The starting design was a helical minibinder of 63 residues that lay with its first and third helices against the strands, loops and a short helix of its target, a peptidase M23 domain-containing protein from Pseudomonadota.

Target sequence: MPAAVSAKGWRWPAQGQLIGRFVAGDPKRQGIDIAGNAGQPVLAAADGVVVYSGAGLVGYGELIIVKHSDEWLSAYAHNRRRLVGEGAQVKAGQQIAELGRTGTSRDMLHFEVRRNGKPVDPLQVLPPP

Starting binder: ESEEERIRRLLRAFVRVLRRNPDAFQRLKKRLYGEGFDEETLSFVEQLLRFFLDAYRAARERQ

Co-folded model of the target and the binder:
């Protein structure tokens, strides 16, 4: 089944059960958590350029951040392996990492979306399930 | 060295400093304004620095 794409060109970055939701103002709930299997593809949610690819932020593990425009960033955490480096151009749906549990206790993707630097609920930009 | 490469190198160094000094965000911001980058570039760098600061705060709250 082809993956849904929102009107703005966003698609889900991983298949799996939503096990954590965004809560405005809660520093532990700044995105969504999608349960998955180790090695499962993690996909870019929208076209963009990789602006961070590393493991320097405690609690995020192996992390990728993609710039989609002057307003929008997305972040992809807990990967077991990053497949793209800084400067790489990516397309929505392109695999950018393998899902894992680095920096957390179970296999999952932690996914954040930021508008003008502020975390927003990713469900507001992703297509309906 | 391109402007983008220099900015990325600074951001990597900044991540290493954040854990030791919560004022590092403001100091880097002042330094970047002094380097003559345009407002669009500075706005984008600010968004990334805000992400890194939020991550640092979240890590400290787990302890």
């Amino acid at each position: 089944m082809p993956a849904a794409v929102s009107a703005k060109g966003w698609r889900w970055p991983a298949q799996g059960q939503l096990i954590g939701r965004f809560v405005a103002g809660d520093p532990k709930r700044q995105g969504i958590d999608i349960a998955g299997n180790a090695g499962q593809p993690v996909l870019a949610a929208a076209d963009g350029v990789v602006v961070y690819s590393g493991a320097g932020l405690v609690g995020y593990g192996e992390l990728i951040i993609v710039k989609h425009s002057d307003e929008w960033l997305s972040a992809y955490a807990h990967n077991r392996r990053r497949l793209v480096g800084e400067g790489a151009q990516v397309k929505a749906g392109q695999q950018i990492a393998e899902l894992g549990r680095t920096g957390t206790s179970r296999d999952m993707l932690h996914f954040e979306v930021r508008r003008n630097g502020k975390p927003v609920d990713p469900l507001q930009v992703l297509p309906p399930p | 060295e391109s402007e983008e490469e220099r900015i990325r190198r600074l951001l990597r160094a900044f991540v290493r400093v954040l854990r030791r000094n919560p004022d590092a965000f403001q100091r880097l911001k002042k330094r970047l304004y002094g380097e003559g980058f345009d407002e669009e570039t500075l706005s984008f760098v600010e968004q990334l620095l805000r992400f890194f600061l939020d991550a640092y705060r979240a890590a400290r709250e787990r302890q």

Every structure and effect described here was predicted by a model, and none was tested by experiment.

On the binder's third helix, Phe44, Leu48, Phe51, Phe52 and Ala55 covered a largely hydrophobic target surface that included Val51, Leu57, Tyr60, Ile65 and Leu73. Binder Asp54 formed a salt bridge with target Arg114. On the first helix, Arg8 and Arg12 met target Glu86, while binder Val15 and Arg19 reached the target loop at Gly56.

## Mutant 1: Asp54Pro

By the model's reckoning, Asp54Pro made a weaker binder than the starting design. The aspartate had paired with target Arg114, whereas the mutant could not be placed reliably. Proline lacks both a charge and the backbone NH that a helix needs, so either loss could have mattered.

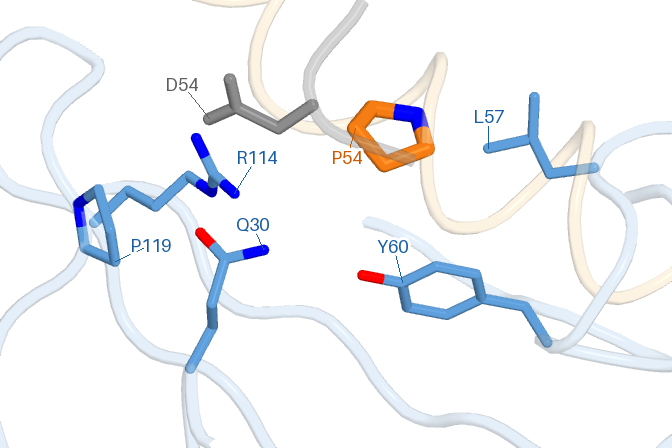
Asp54Pro overlaid on the earlier pose, with the old side chain gray, the new one orange, and target residues, including Tyr60 and Arg114, blue. Throughout, dashed lines are the polar contacts of just the one model drawn; the text follows the consensus of the predictions, so the two can differ.

## Mutant 2: Phe51Tyr

The Phe51Tyr mutant's affinity was estimated to be lower than that of the running best, still the starting design. The phenylalanine had nestled among target Leu57, Tyr60, Ile65, Ala75, Glu112 and Arg114. No dependable binding mode emerged with tyrosine, whose hydroxyl may have been difficult to bury there.

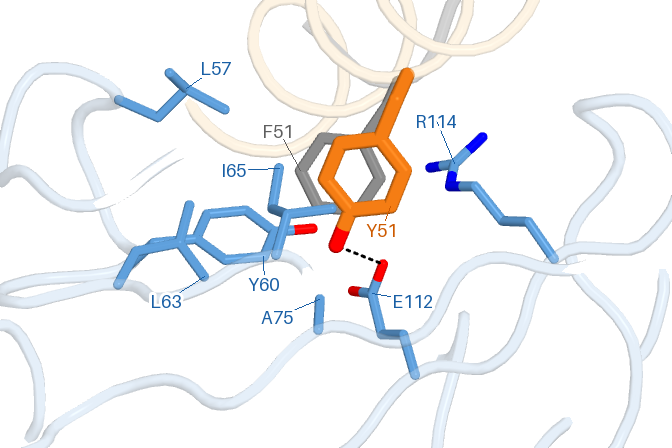
Phe51Tyr among target Leu57, Tyr60, Ile65, Ala75, Glu112 and Arg114.

## Mutant 3: Arg8Phe

Following Arg8Phe, the complex was predicted to be more stable, and this mutant became the running best. The arginine had rested against target Glu86 without a salt bridge. Phenylalanine kept that contact and added target Val51 and Gly87, probably extending the hydrophobic interface at little electrostatic cost.

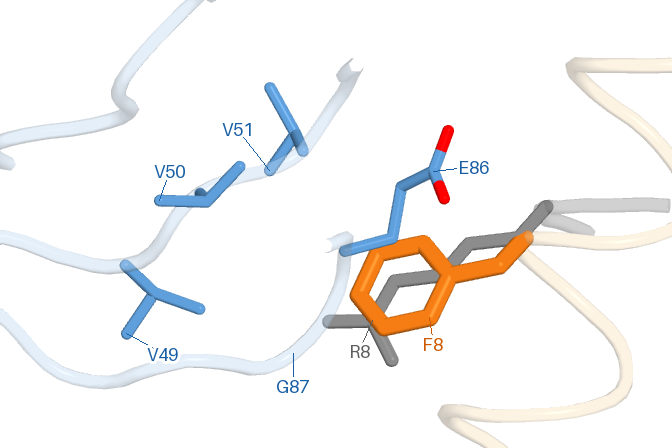
Arg8Phe beside target Val51, Glu86 and Gly87.

## Mutant 4: Phe51Ile

In the calculation, Phe51Ile greatly weakened binding relative to the running best. The ring's broad contacts gave way to an uncertain placement of the binder. Isoleucine is hydrophobic, but its shorter, β-branched side chain presumably could not fill the same space.

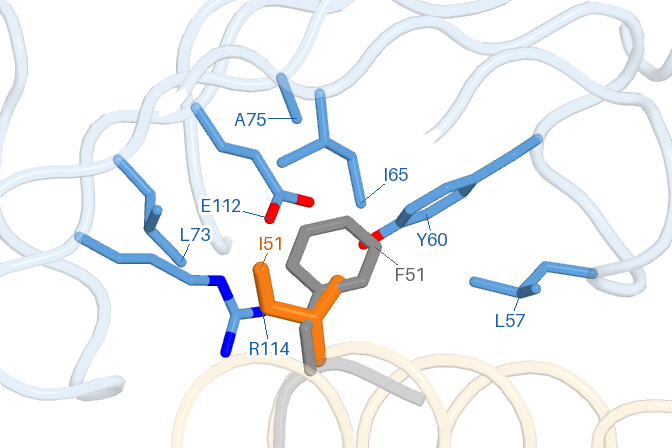
Phe51Ile with target Ile65, Leu73, Ala75, Glu112 and Arg114.

## Mutant 5: Ala55Met

The model judged the Ala55Met mutant a stronger binder than the running best, and the mutation was kept. Alanine had touched target Leu57 and Tyr60; methionine retained both and reached Leu63, suggesting that its flexible side chain filled unused hydrophobic space. Among the shifts elsewhere, binder Phe52 gained contact with target Ile65, and binder Glu61 with target Lys28.

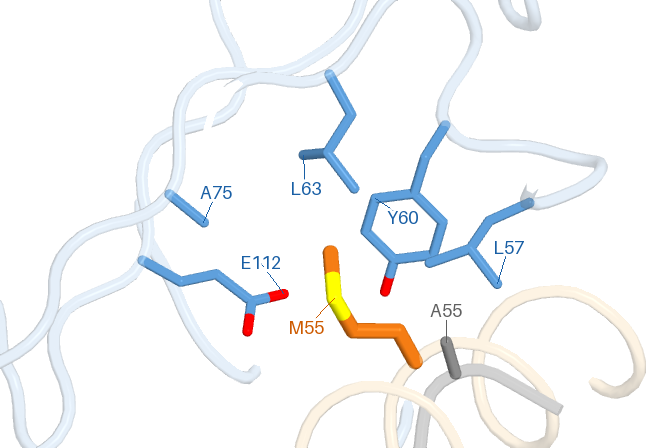
Ala55Met with target Leu57, Tyr60 and Leu63.

## Mutant 6: Arg19Gln

With Arg19Gln, estimated affinity rose far above that of the running best, and this mutation too was carried forward. By this stage the arginine only grazed target Gly56. Glutamine lay against target Val58 and hydrogen-bonded to its backbone, while binder Val15 regained target Gly56 and Leu57. The shorter, neutral amide apparently fitted this stretch of backbone better.

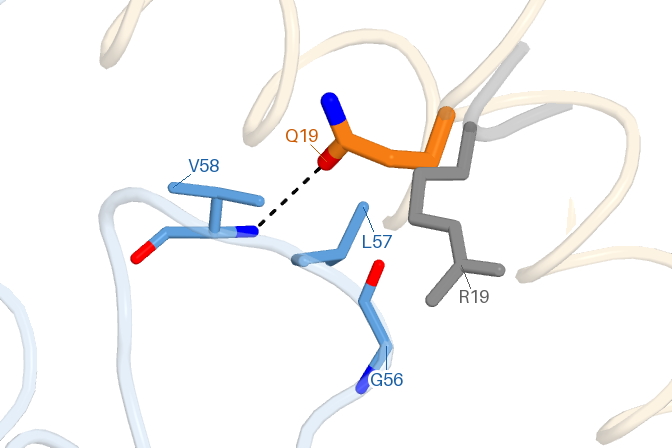
Arg19Gln next to target Gly56, Leu57 and Val58.

## Mutant 7: Phe51Leu

After Phe51Leu, the modelled complex was much less stable than that of the running best. There the ring touched target Ile65, Leu73, Ala75, Glu112 and Arg114, of which leucine retained only Arg114. Binder Leu48 also lost target Ile65. The smaller side chain seemed to leave the pocket underfilled.

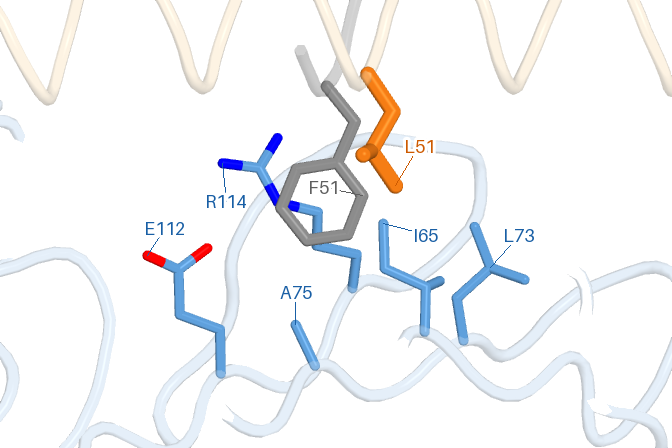
Phe51Leu with target Ile65, Leu73, Ala75, Glu112 and Arg114.

## Mutant 8: Leu11Arg

Leu11Arg was predicted to weaken binding sharply compared with the running best. Although the leucine had merely brushed target Val51, the mutant had no well-defined position on the target. A long, charged side chain may have disturbed hydrophobic packing at the interface or within the binder.

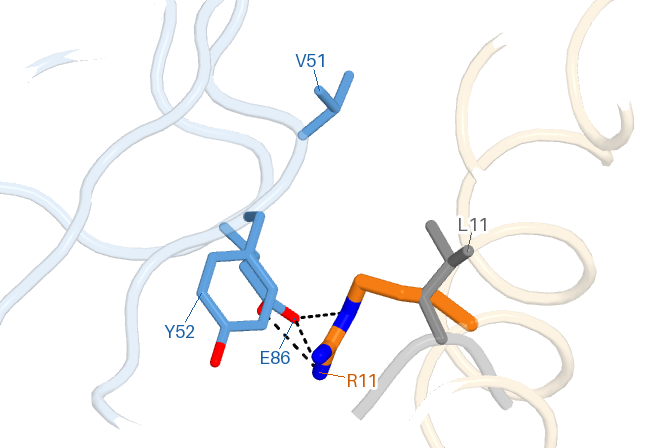
Leu11Arg near target Val51, Tyr52 and Glu86.

## Mutant 9: Asp54Glu

By the model's reckoning, Asp54Glu gave a far weaker binder than the running best. Glutamate preserved the salt bridge to target Arg114 but lost the close packing against it. Farther away, binder Gln19 switched from target Val58 to Gly56, and binder Val15 lost target Leu57. One extra methylene group may thus have shifted how the binder sat.

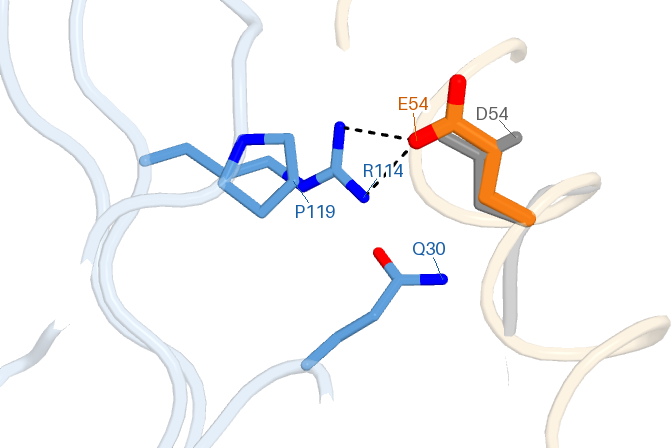
Asp54Glu with target Gln30, Arg114 and Pro119.

## Mutant 10: Glu61Gln

The Glu61Gln mutant's affinity was estimated to be much lower than that of the running best. Glutamate had touched target Lys28, and glutamine touched both Lys28 and Pro27, so the contacts alone did not explain the decline. Losing a negative charge near the lysine was one possible cause.

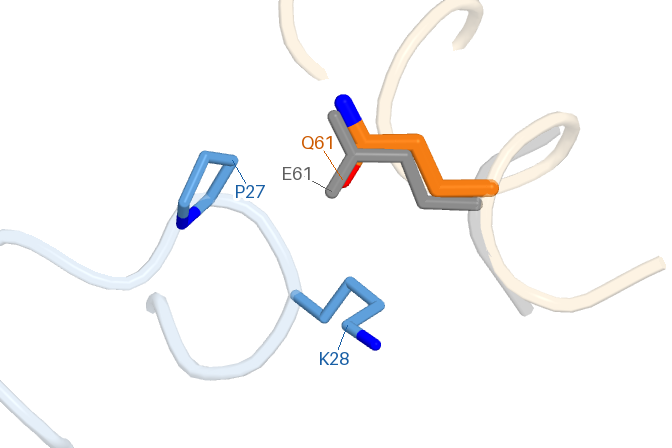
Glu61Gln beside target Pro27 and Lys28.

## Mutant 11: Phe51His

Following Phe51His, the computed stability of the complex fell far below that of the running best, and no trustworthy bound structure emerged. Histidine is flat and aromatic, but also smaller and more polar than phenylalanine, which probably made it a poor partner for target Ile65, Leu73 and Ala75.

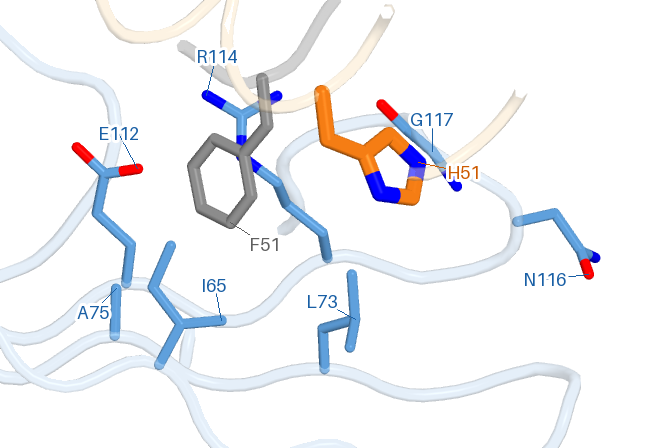
Phe51His among target Ile65, Leu73, Ala75, Glu112 and Arg114.

## Mutant 12: Arg12His

Arg12His strengthened predicted binding and gave a new running best. The salt bridge to target Glu86 was replaced by a hydrogen bond, and the histidine ring lay against both that glutamate and target Tyr52. Binder Ala59 gained contact with target Gly59, although binder Met55 lost a backbone hydrogen bond to target Tyr60. Ring packing combined with a polar contact apparently outweighed the lost charge pair.

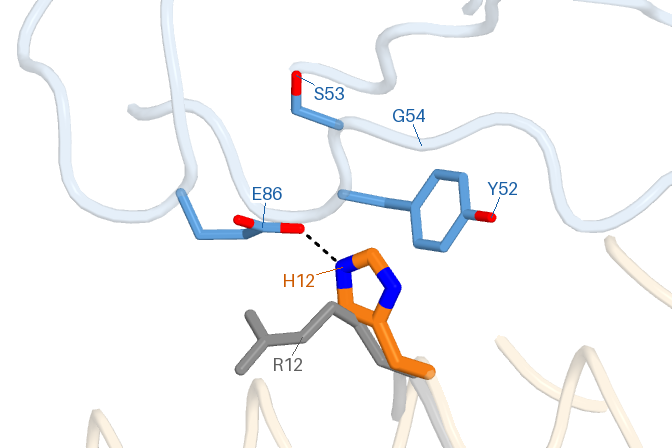
Arg12His with target Tyr52, Ser53, Gly54 and Glu86.

## Mutant 13: Ala59Glu

The model rated the Ala59Glu mutant a much weaker binder than the running best. Alanine had fitted against Gly59 and Tyr60 in the target's short helix, whereas the mutant's placement was uncertain. Such a close approach probably left little room for a larger, charged group.

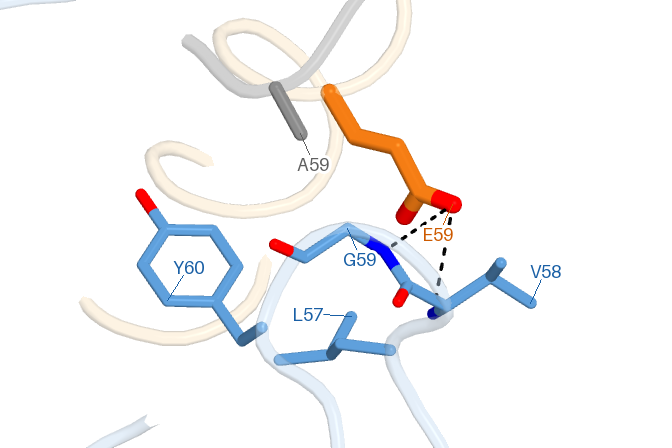
Ala59Glu near target Leu57, Val58, Gly59 and Tyr60.

## Mutant 14: Val15Arg

For Val15Arg, estimated affinity was far below that of the running best. Valine had contacted target Tyr52, Gly56 and Leu57, but arginine kept only Tyr52. Binder Gln19 also moved its hydrogen bond from target Val58 to Gly56. The bulky, charged replacement seemed to spoil the first helix's fit against the loop.

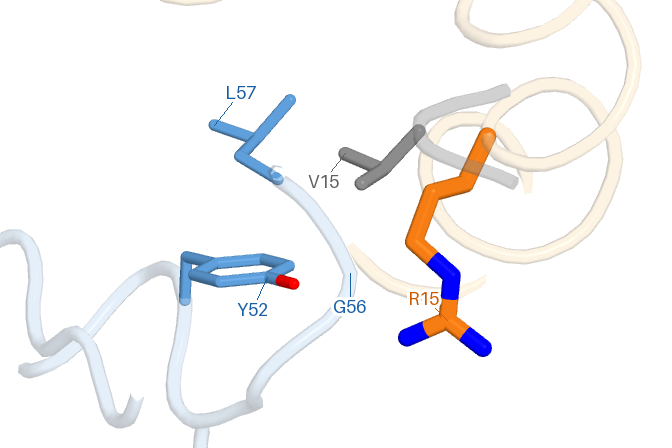
Val15Arg with target Tyr52, Gly56 and Leu57.

## Mutant 15: Leu11Tyr

After Leu11Tyr, the complex was expected to be much less stable than that of the running best. Leucine's slight contact with target Val51 was gone, and tyrosine found no lasting partner on the target. Binder Val15 lost target Tyr52, and binder Gln19 lost target Val58. As with arginine here, the harm may have been indirect, with a larger, more polar residue unsettling the first helix.

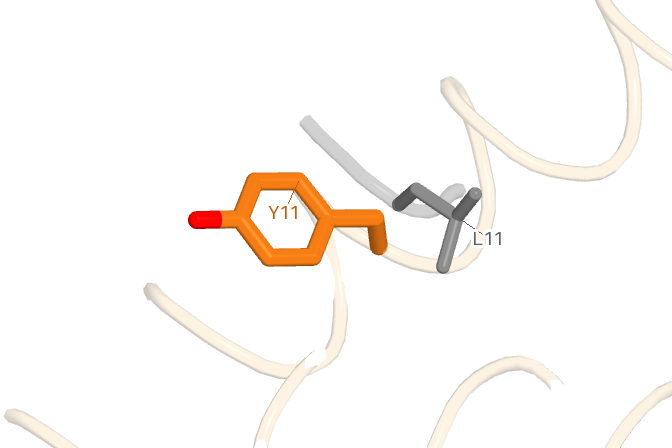
Leu11Tyr with the old binder overlaid on the new pose and no target residue near enough to draw.

## Mutant 16: Glu61Phe

In the model, Glu61Phe greatly weakened binding relative to the running best. Phenylalanine still touched target Lys28, but binder Arg62 traded its hydrogen bond to that lysine's backbone for contacts with target His78 and His110. Both replacements tried at position 61 removed the negative charge, supporting the inference that it mattered.

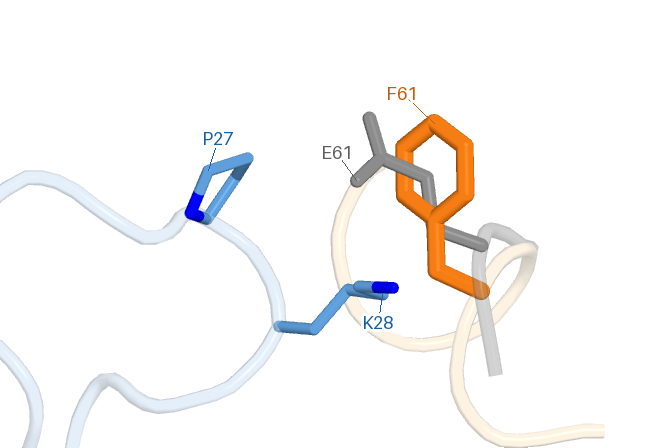
Glu61Phe beside target Pro27 and Lys28.

## Mutant 17: Met55Ala

The reversion Met55Ala was calculated to give a far weaker binder than the running best. Alanine kept target Leu57 and Tyr60 but no longer reached Leu63. Binder Phe51 exchanged target Leu73 for Leu57 and Tyr60, and binder Phe52 lost target Ile65. Methionine therefore appeared both to fill space and to help position the neighbouring rings.

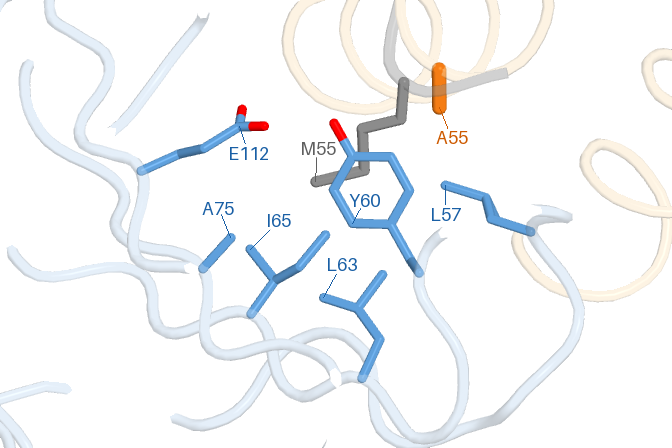
Met55Ala with target Leu57, Tyr60, Leu63 and Ile65.

## Mutant 18: Ser43Thr

The Ser43Thr mutant's affinity was estimated to be close to that of the running best, and the mutation was not kept. Neither residue made persistent contact with the target, which probably explained why the extra methyl group mattered so little. Binder Leu48 gained contact with target Leu73 without evident benefit.

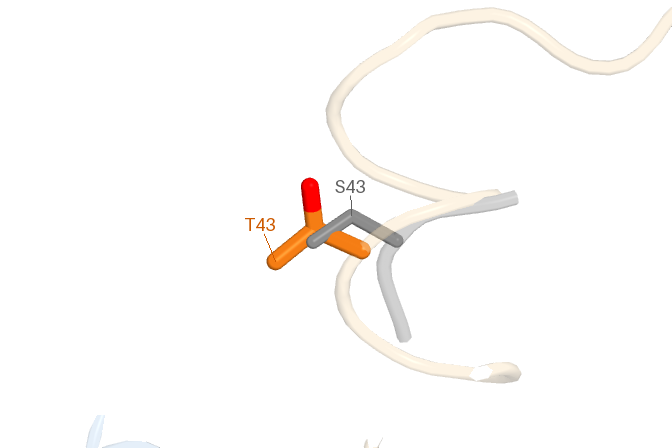
Ser43Thr, with no target residue near enough to draw.

## What the target favored

The best design overall combined Arg8Phe, Arg12His, Arg19Gln and Ala55Met. It was predicted to bind far better than the starting design, and its interface was modelled with confidence.

Final binder: ESEEERIFRLLHAFVRVLQRNPDAFQRLKKRLYGEGFDEETLSFVEQLLRFFLDMYRAARERQ

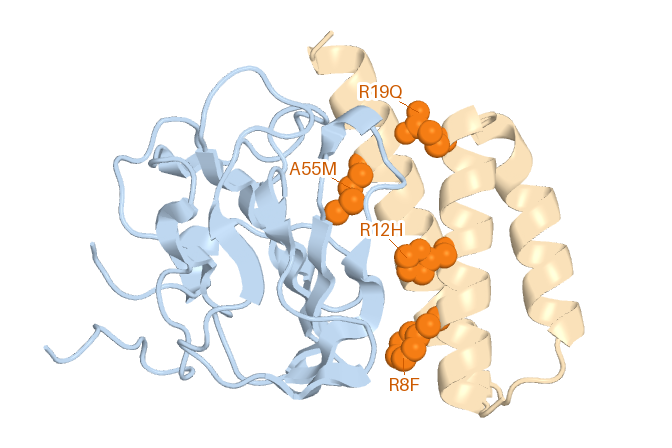
The final complex, with the target pale blue, the binder pale orange and the side chains that differ from the start as orange spheres.

The predictions favored a hydrophobic face on the binder's third helix. At its centre, Phe51 was preferred to tyrosine, isoleucine, leucine and histidine, and Met55 supplied the length to reach target Leu63. Binder Phe44, Leu48 and Phe52 completed this face, although they were never varied. Nearby, the model favored a short acid at binder position 54 for target Arg114, a small residue at binder position 59, and glutamate at 61 beside target Lys28.

On the first helix, the favored side chains fitted the surface closely: Phe8 against target Val51, His12 against target Tyr52 and Glu86, a compact Val15 at the loop, and Gln19 offering an amide to the backbone of target Val58. Leucine was preferred at binder position 11 despite its slight contact.

The predictions argued against proline or a longer acid at binder position 54, larger polar or charged residues at 11, 15 and 59, a return to alanine at 55, and loss of the charge at 61. At positions 51, 54 and 61, even conservative replacements lowered the expected affinity.